# A nanobody meets a PqqD family protein

The starting design is a nanobody that lays its CDR3 loop between a strand and several helices of its target, an HPr-rel-A system PqqD family protein. Its framework and CDR2 cover a neighbouring patch.

Target: MSAPAQSVFSPTVDLSRLGSLAVSRNGFVFDPKSGQSFTVNATGLTTLELLQGGISAREIAMKLAEVYRVPLEIALGGVEGFLRQLARNLP

Starting nanobody: QVQLQESGGGLVQAGGSLRLSCAASGRTISTYDMGWFRQAPGKEREFVAAVRSSNGKTYNADSVKGRFTISRDNAKNTVSLQMNSLKPEDTAVYYCAALRLVSTRGRPQIYWGQGTQVTVSS

Here is the predicted structure of the unmutated complex.
Amino acid sequence: MSAPAQSVFSPTVDLSRLGSLAVSRNGFVFDPKSGQSFTVNATGLTTLELLQGGISAREIAMKLAEVYRVPLEIALGGVEGFLRQLARNLP
Amino acid sequence: QVQLQESGGGLVQAGGSLRLSCAASGRTISTYDMGWFRQAPGKEREFVAAVRSSNGKTYNADSVKGRFTISRDNAKNTVSLQMNSLKPEDTAVYYCAALRLVSTRGRPQIYWGQGTQVTVSS
């Protein structure tokens, strides 16, 4: 049993929902399904784009850990927290 | 916006102990991973310790493992670093950090404190 998000799990964001978002280069995100908008920080924009491209949460976290010189587990927590925030913003 | 202020630094002899404290204001730290970083003169800032918001698990850099202990007190909006068995190599400016590396809010990935000097003499 080794599913990447299962042990620290919160609601998964559906990939099809990610593809429907209108995302600007400055981090403004509009969800046409709910009519809601929010902003993401620079790493949030990069993370969202990589998720839309099918890159795993773990691989994204590895890149963040290198950039910010933090343990992988801290970077994973950041990505997982972002996914929880997306789930709340994308009902 | 999170504002962070460190305290507790100073001069201490090798083998001694110090306890750093970081008071947060502006927002509660309950949803932030909190960390300590340090920067010695002429060197890049390096990770020291962190504590996750979601489960309270702590992480230490190898160079301080077994000697430093990070803790958080969400009710007091503080994070602390207990530093034992200090070595001259621990001499640095220590920075408290509030981490939200990836966020659906357009905020900095890291909020930094002003830093507190720790000097360990032989």

Numbering runs sequentially along each chain, with no antibody scheme. All structures here are computed, and every verdict on binding is a prediction drawn from the modelled interface. Each design makes two swaps in the template, the best nanobody so far, so neither swap can be judged alone.

## The strand and the helical pocket

Problem: Nanobody D33 grazes target I74, while R105 makes backbone hydrogen bonds with target T39 and N41. What comes of D to I at position 33 and R to T at position 105?

Solution: The modelled interface holds about level, so the template stays. I33 remains peripheral, and T105 keeps only the T39 bond. Position 105 works through its backbone, which may explain the tolerance.

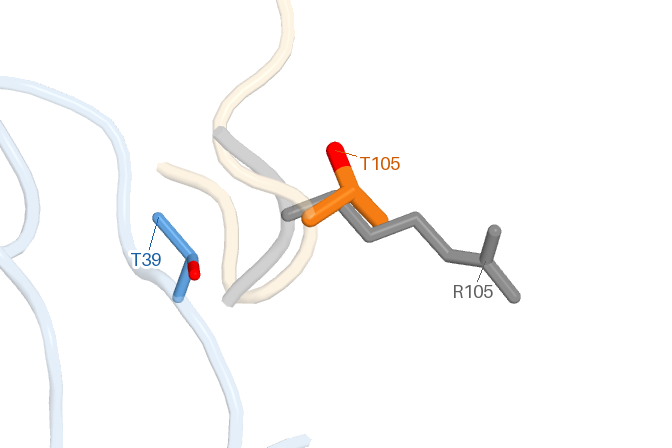
R to T at position 105 beside target T39, with the old side chain gray, the new one orange and the target blue. In every panel, a dashed line is a polar contact in that particular model; a bond that most other predictions lack is treated as absent in the text.

Problem: Nanobody T104 hydrogen-bonds to target Q85 and nestles against F38, F82 and L86. Q109 rests on target T43 and Y68. How do T to L at position 104 and Q to V at position 109 fare?

Solution: The modelled interface deteriorates. Both keep their packing partners, and L104 adds a backbone bond to target V40. Losing the threonine hydroxyl's bond to Q85 may outweigh that gain.

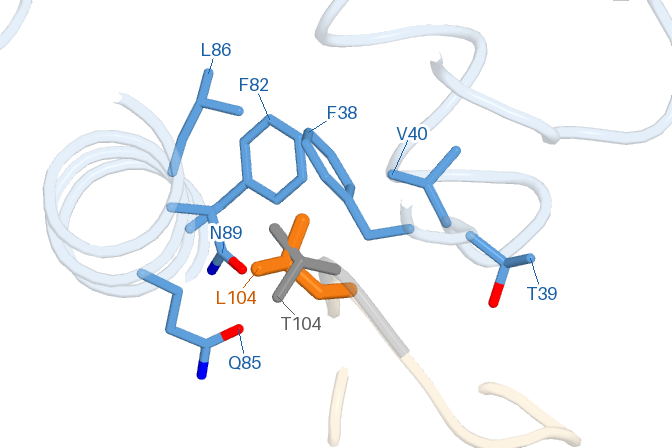
T to L at position 104, near target F38, V40, F82 and Q85.

Problem: Nanobody V102 sits in a pocket of target T43, T47, G78, V79 and F82. What about V to M at position 102, with Q to F at position 109, beside target Y68?

Solution: The modelled interface deteriorates sharply, leaving no reliable placement for the nanobody. A long methionine or a bulky ring may fit poorly.

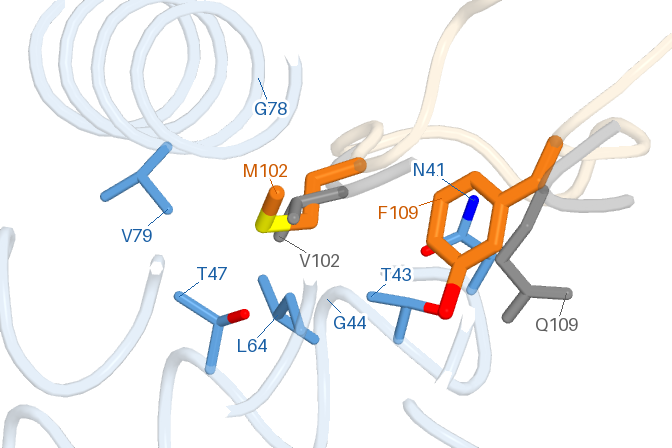
V to M at position 102 and Q to F at position 109, around target T43, T47 and V79.

Problem: Nanobody L101 bonds to target T43 through its backbone and, like Q109, leans on Y68. What follows L to Y at position 101 and Q to M at position 109?

Solution: A steep deterioration, with no dependable model of the complex. The two side chains might crowd each other around Y68.

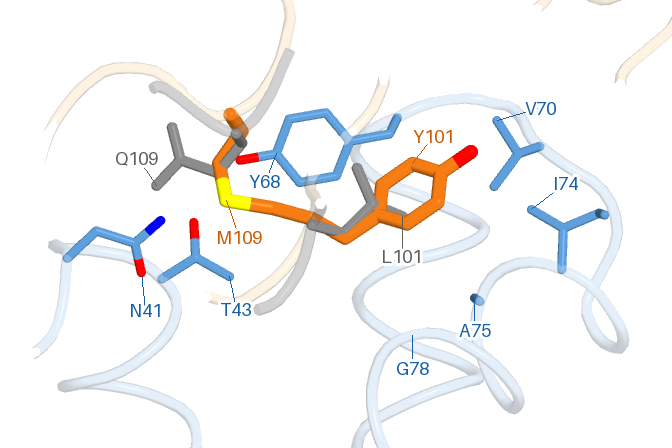
L to Y at position 101 and Q to M at position 109, near target T43 and Y68.

## Around I74 and along CDR3

Problem: Nanobody D33 skims target I74, and Q109 meets T43 and Y68. How about D to Y at position 33 and Q to F at position 109?

Solution: The modelled interface deteriorates badly, and its geometry is uncertain. F109 has now accompanied two such results, casting suspicion on it.

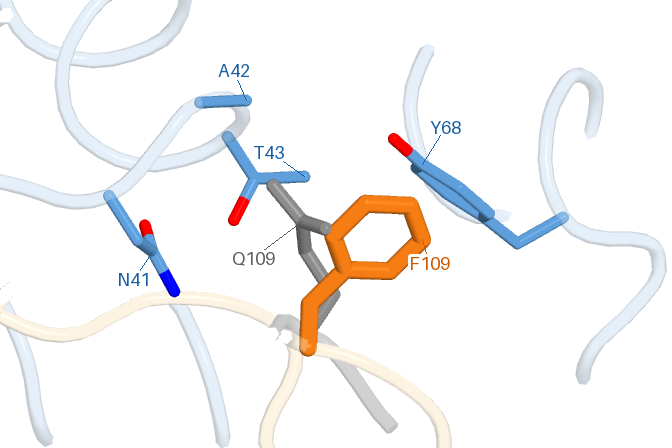
Q to F at position 109, beside target T43 and Y68.

Problem: Nanobody R52 lies against target I74, and S103 forms backbone bonds with N41. What happens with R to Y at position 52 and S to T at position 103?

Solution: No trustworthy complex emerges, a large deterioration. Threonine's branch could disturb the backbone pairing, though the tyrosine could equally be responsible.

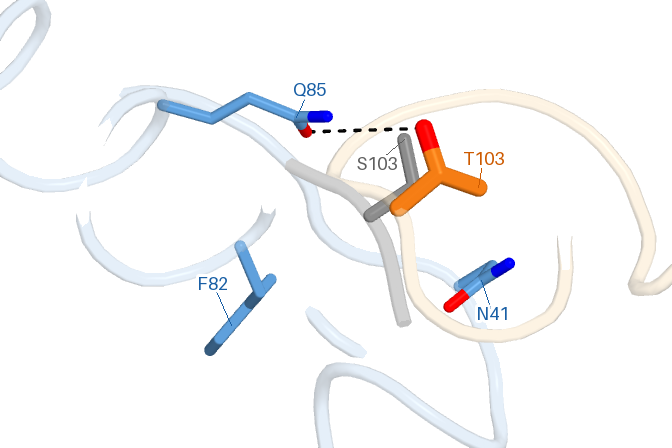
S to T at position 103, near target N41, F82 and Q85.

Problem: Nanobody G106 offers a backbone bond to target T39, while D33 sits at the edge of I74. Where do D to L at position 33 and G to T at position 106 lead?

Solution: To a severe deterioration, without a settled binding mode. Threonine branches right beside the backbone and may restrict the loop's shape.

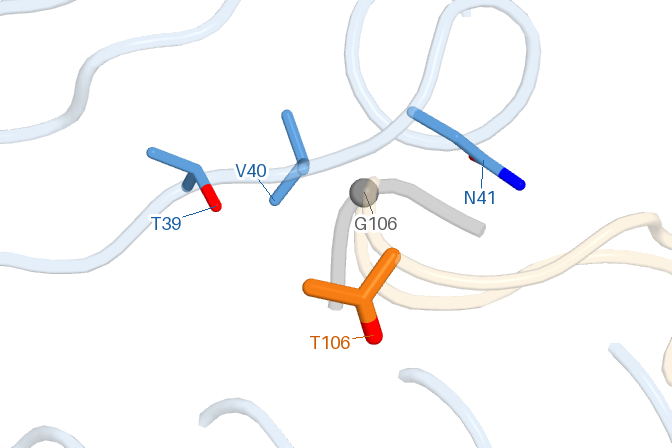
G to T at position 106, beside target T39, V40 and N41.

Problem: Nanobody S103 and T104 hydrogen-bond to target N41 and Q85, respectively. What do S to R at position 103 and T to S at position 104 bring?

Solution: The modelled interface deteriorates greatly and cannot be placed with confidence. Arginine brings bulk and charge near target R84 and R88, while serine gives up a methyl group. Either could matter.

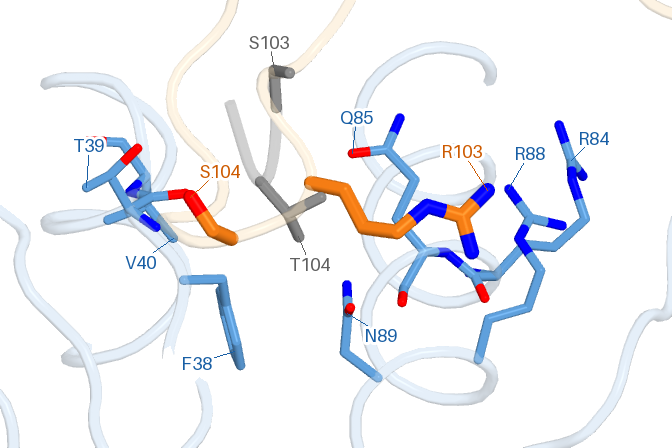
S to R at position 103 and T to S at position 104, overlaid on the template's pose near target R84, Q85 and R88.

Problem: Nanobody R52 covers target I74, and L101 touches T43 and Y68. What is the effect of R to G at position 52 and L to F at position 101?

Solution: The deterioration is large, and the docking unreliable. Glycine offers I74 no side chain, and a ring at 101 may be an awkward shape.

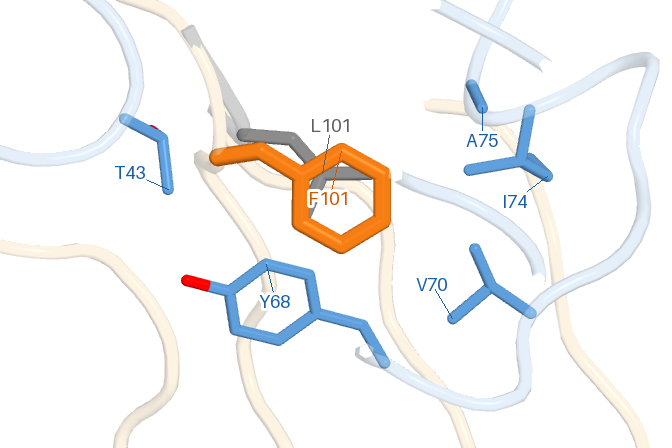
L to F at position 101, among target T43, Y68, V70 and I74.

## The E73 patch and the Q85 helix

Problem: Nanobody Y59 rests against target E73 and I74, and R105 pairs with the backbone of T39 and N41. How do Y to W at position 59 and R to E at position 105 compare?

Solution: The modelled interface is essentially unchanged, and the template stands. Target E73 gains hydrogen bonds from W59 and R52 and a salt bridge from K57. E105 loses its backbone bonds, so gains and losses may cancel.

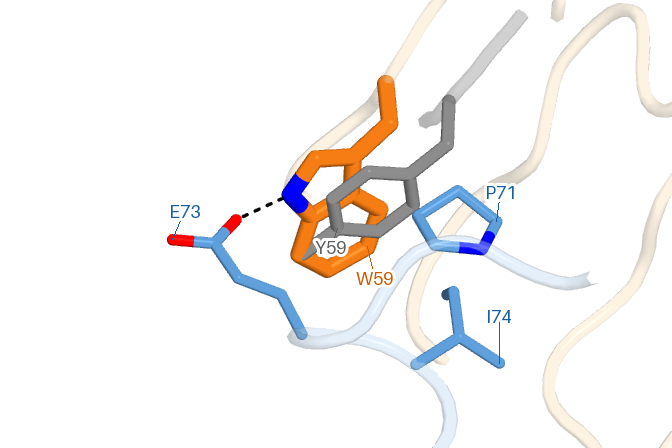
Y to W at position 59, beside target P71, E73 and I74.

Problem: Nanobody R52 contacts target I74, while T104 bonds to Q85 beside F38, F82 and L86. What results from R to N at position 52 and T to E at position 104?

Solution: The modelled interface deteriorates heavily, with no credible arrangement. Burying a charge among greasy residues is probably costly, and asparagine may fall short of I74.

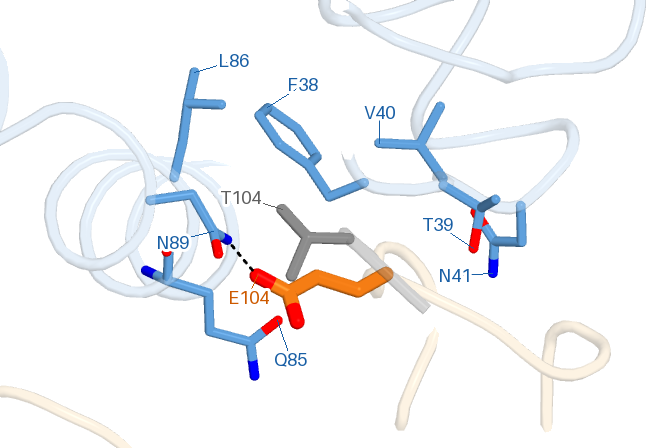
T to E at position 104, near target F38, Q85 and L86.

## Beside T43 and Y68

Problem: Nanobody S53 has no lasting target contact, whereas Q109 touches T43 and Y68. What about S to W at position 53 and Q to D at position 109?

Solution: The modelled interface deteriorates. W53 finds no steady partner, and D109 hydrogen-bonds to both T43 and Y68. Those bonds may not repay the cost of stripping water from a charged group.

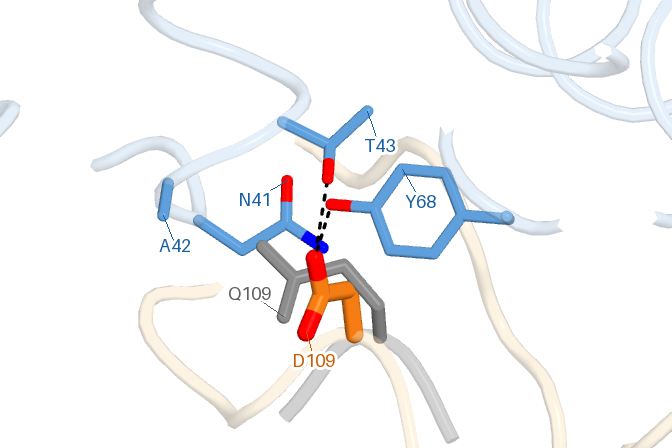
Q to D at position 109, beside target T43 and Y68.

Problem: Nanobody V102 occupies the pocket by target V79 and F82, and Q109 flanks Y68. How do V to N at position 102 and Q to L at position 109 turn out?

Solution: The deterioration is drastic, and the nanobody's position unresolved. A polar amide probably suits this largely hydrophobic pocket poorly.

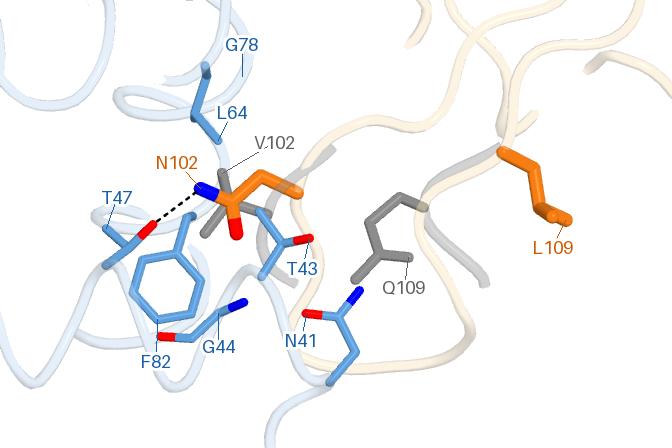
V to N at position 102 and Q to L at position 109, around target T43, T47 and F82.

Problem: Nanobody G106 bonds to target T39, and Q109 lies against T43 and Y68. What comes of G to L at position 106 and Q to A at position 109?

Solution: The modelled interface improves, and this design becomes the template. L106 only brushes target T39, V40 and N41, A109 retains Y68, and L101 now reaches A75. A small residue at 109 may let the loop settle more comfortably.

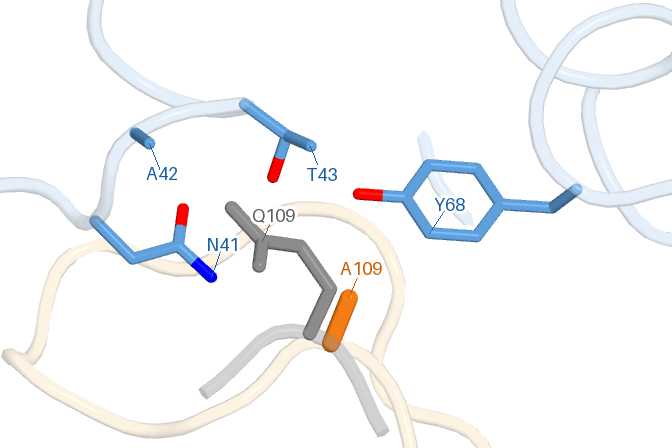
Q to A at position 109, beside target T43 and Y68.

## The CDR3 loop around N41

Problem: In this template, nanobody V102 touches target T47, G78 and F82, and R107 makes a backbone bond to N41. What follows V to L at position 102 and R to S at position 107?

Solution: The modelled interface improves, and both swaps join the template. L102 meets target T43, T47, L64, V79 and F82, plausibly filling the pocket more fully. S107 keeps the N41 bond, and L101 and S103 gain contacts with N41, although those with A75 and L86 slip away.

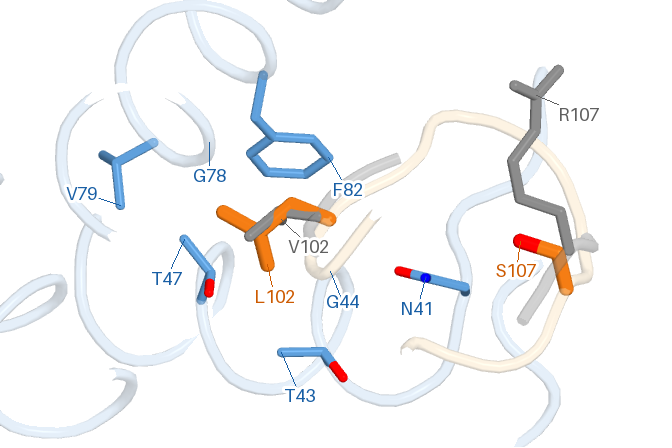
V to L at position 102 and R to S at position 107, near target N41, T47, V79 and F82.

Problem: Nanobody T104 bonds to target Q85 and touches F82, while L106 now rests on T39. How do T to A at position 104 and L to I at position 106 fare?

Solution: The modelled interface deteriorates sharply, so the template stays. A104 loses F82 and the side-chain bond to Q85, and I106 leaves T39. The template's bonds from S107 to target N41, and from K57 and Y59 to E73, also vanish. A lost hydroxyl or a branch near the backbone may shift the whole nanobody.

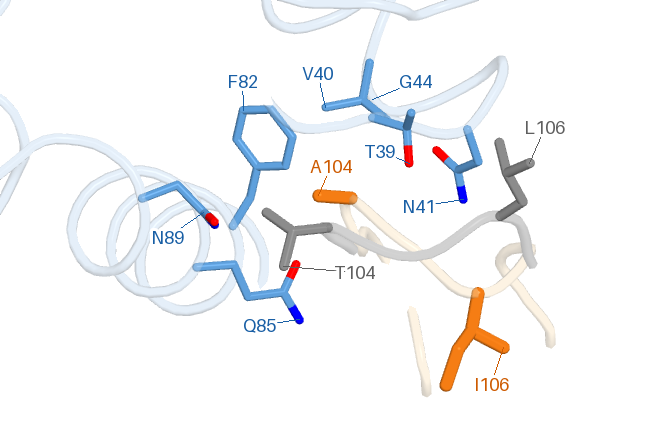
T to A at position 104 and L to I at position 106, near target T39, N41, F82 and Q85.

## What this target wants

The best design carries L102, L106, S107 and A109. Its modelled interface is confidently placed and far better than the starting one.

Final nanobody: QVQLQESGGGLVQAGGSLRLSCAASGRTISTYDMGWFRQAPGKEREFVAAVRSSNGKTYNADSVKGRFTISRDNAKNTVSLQMNSLKPEDTAVYYCAALRLLSTRLSPAIYWGQGTQVTVSS

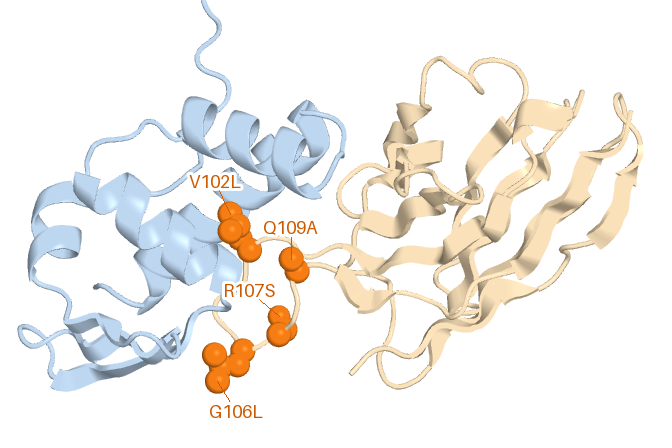
The final complex, with the target pale blue, the nanobody pale orange and the changed side chains as orange spheres.

The predictions favor a CDR3 whose backbone bonds to target N41, with L102 in the hydrophobic pocket and T104 supplying a hydroxyl to Q85 and packing against F82. Against Y68, they favor L101, I110 and a small A109. Leucine suits position 106, serine suits 103 and 107, and 105 tolerates change. Elsewhere, nanobody F37, F47 and R52 cover target V70, P71 and I74, while E44 pairs with R69, and K57 and Y59 engage E73.

With the caveat that swaps always came in pairs, the predictions argue against rings at 101, methionine or asparagine at 102, threonine or isoleucine at 106, and bulk or negative charge at 109. They also discourage replacing R52, S103 or T104.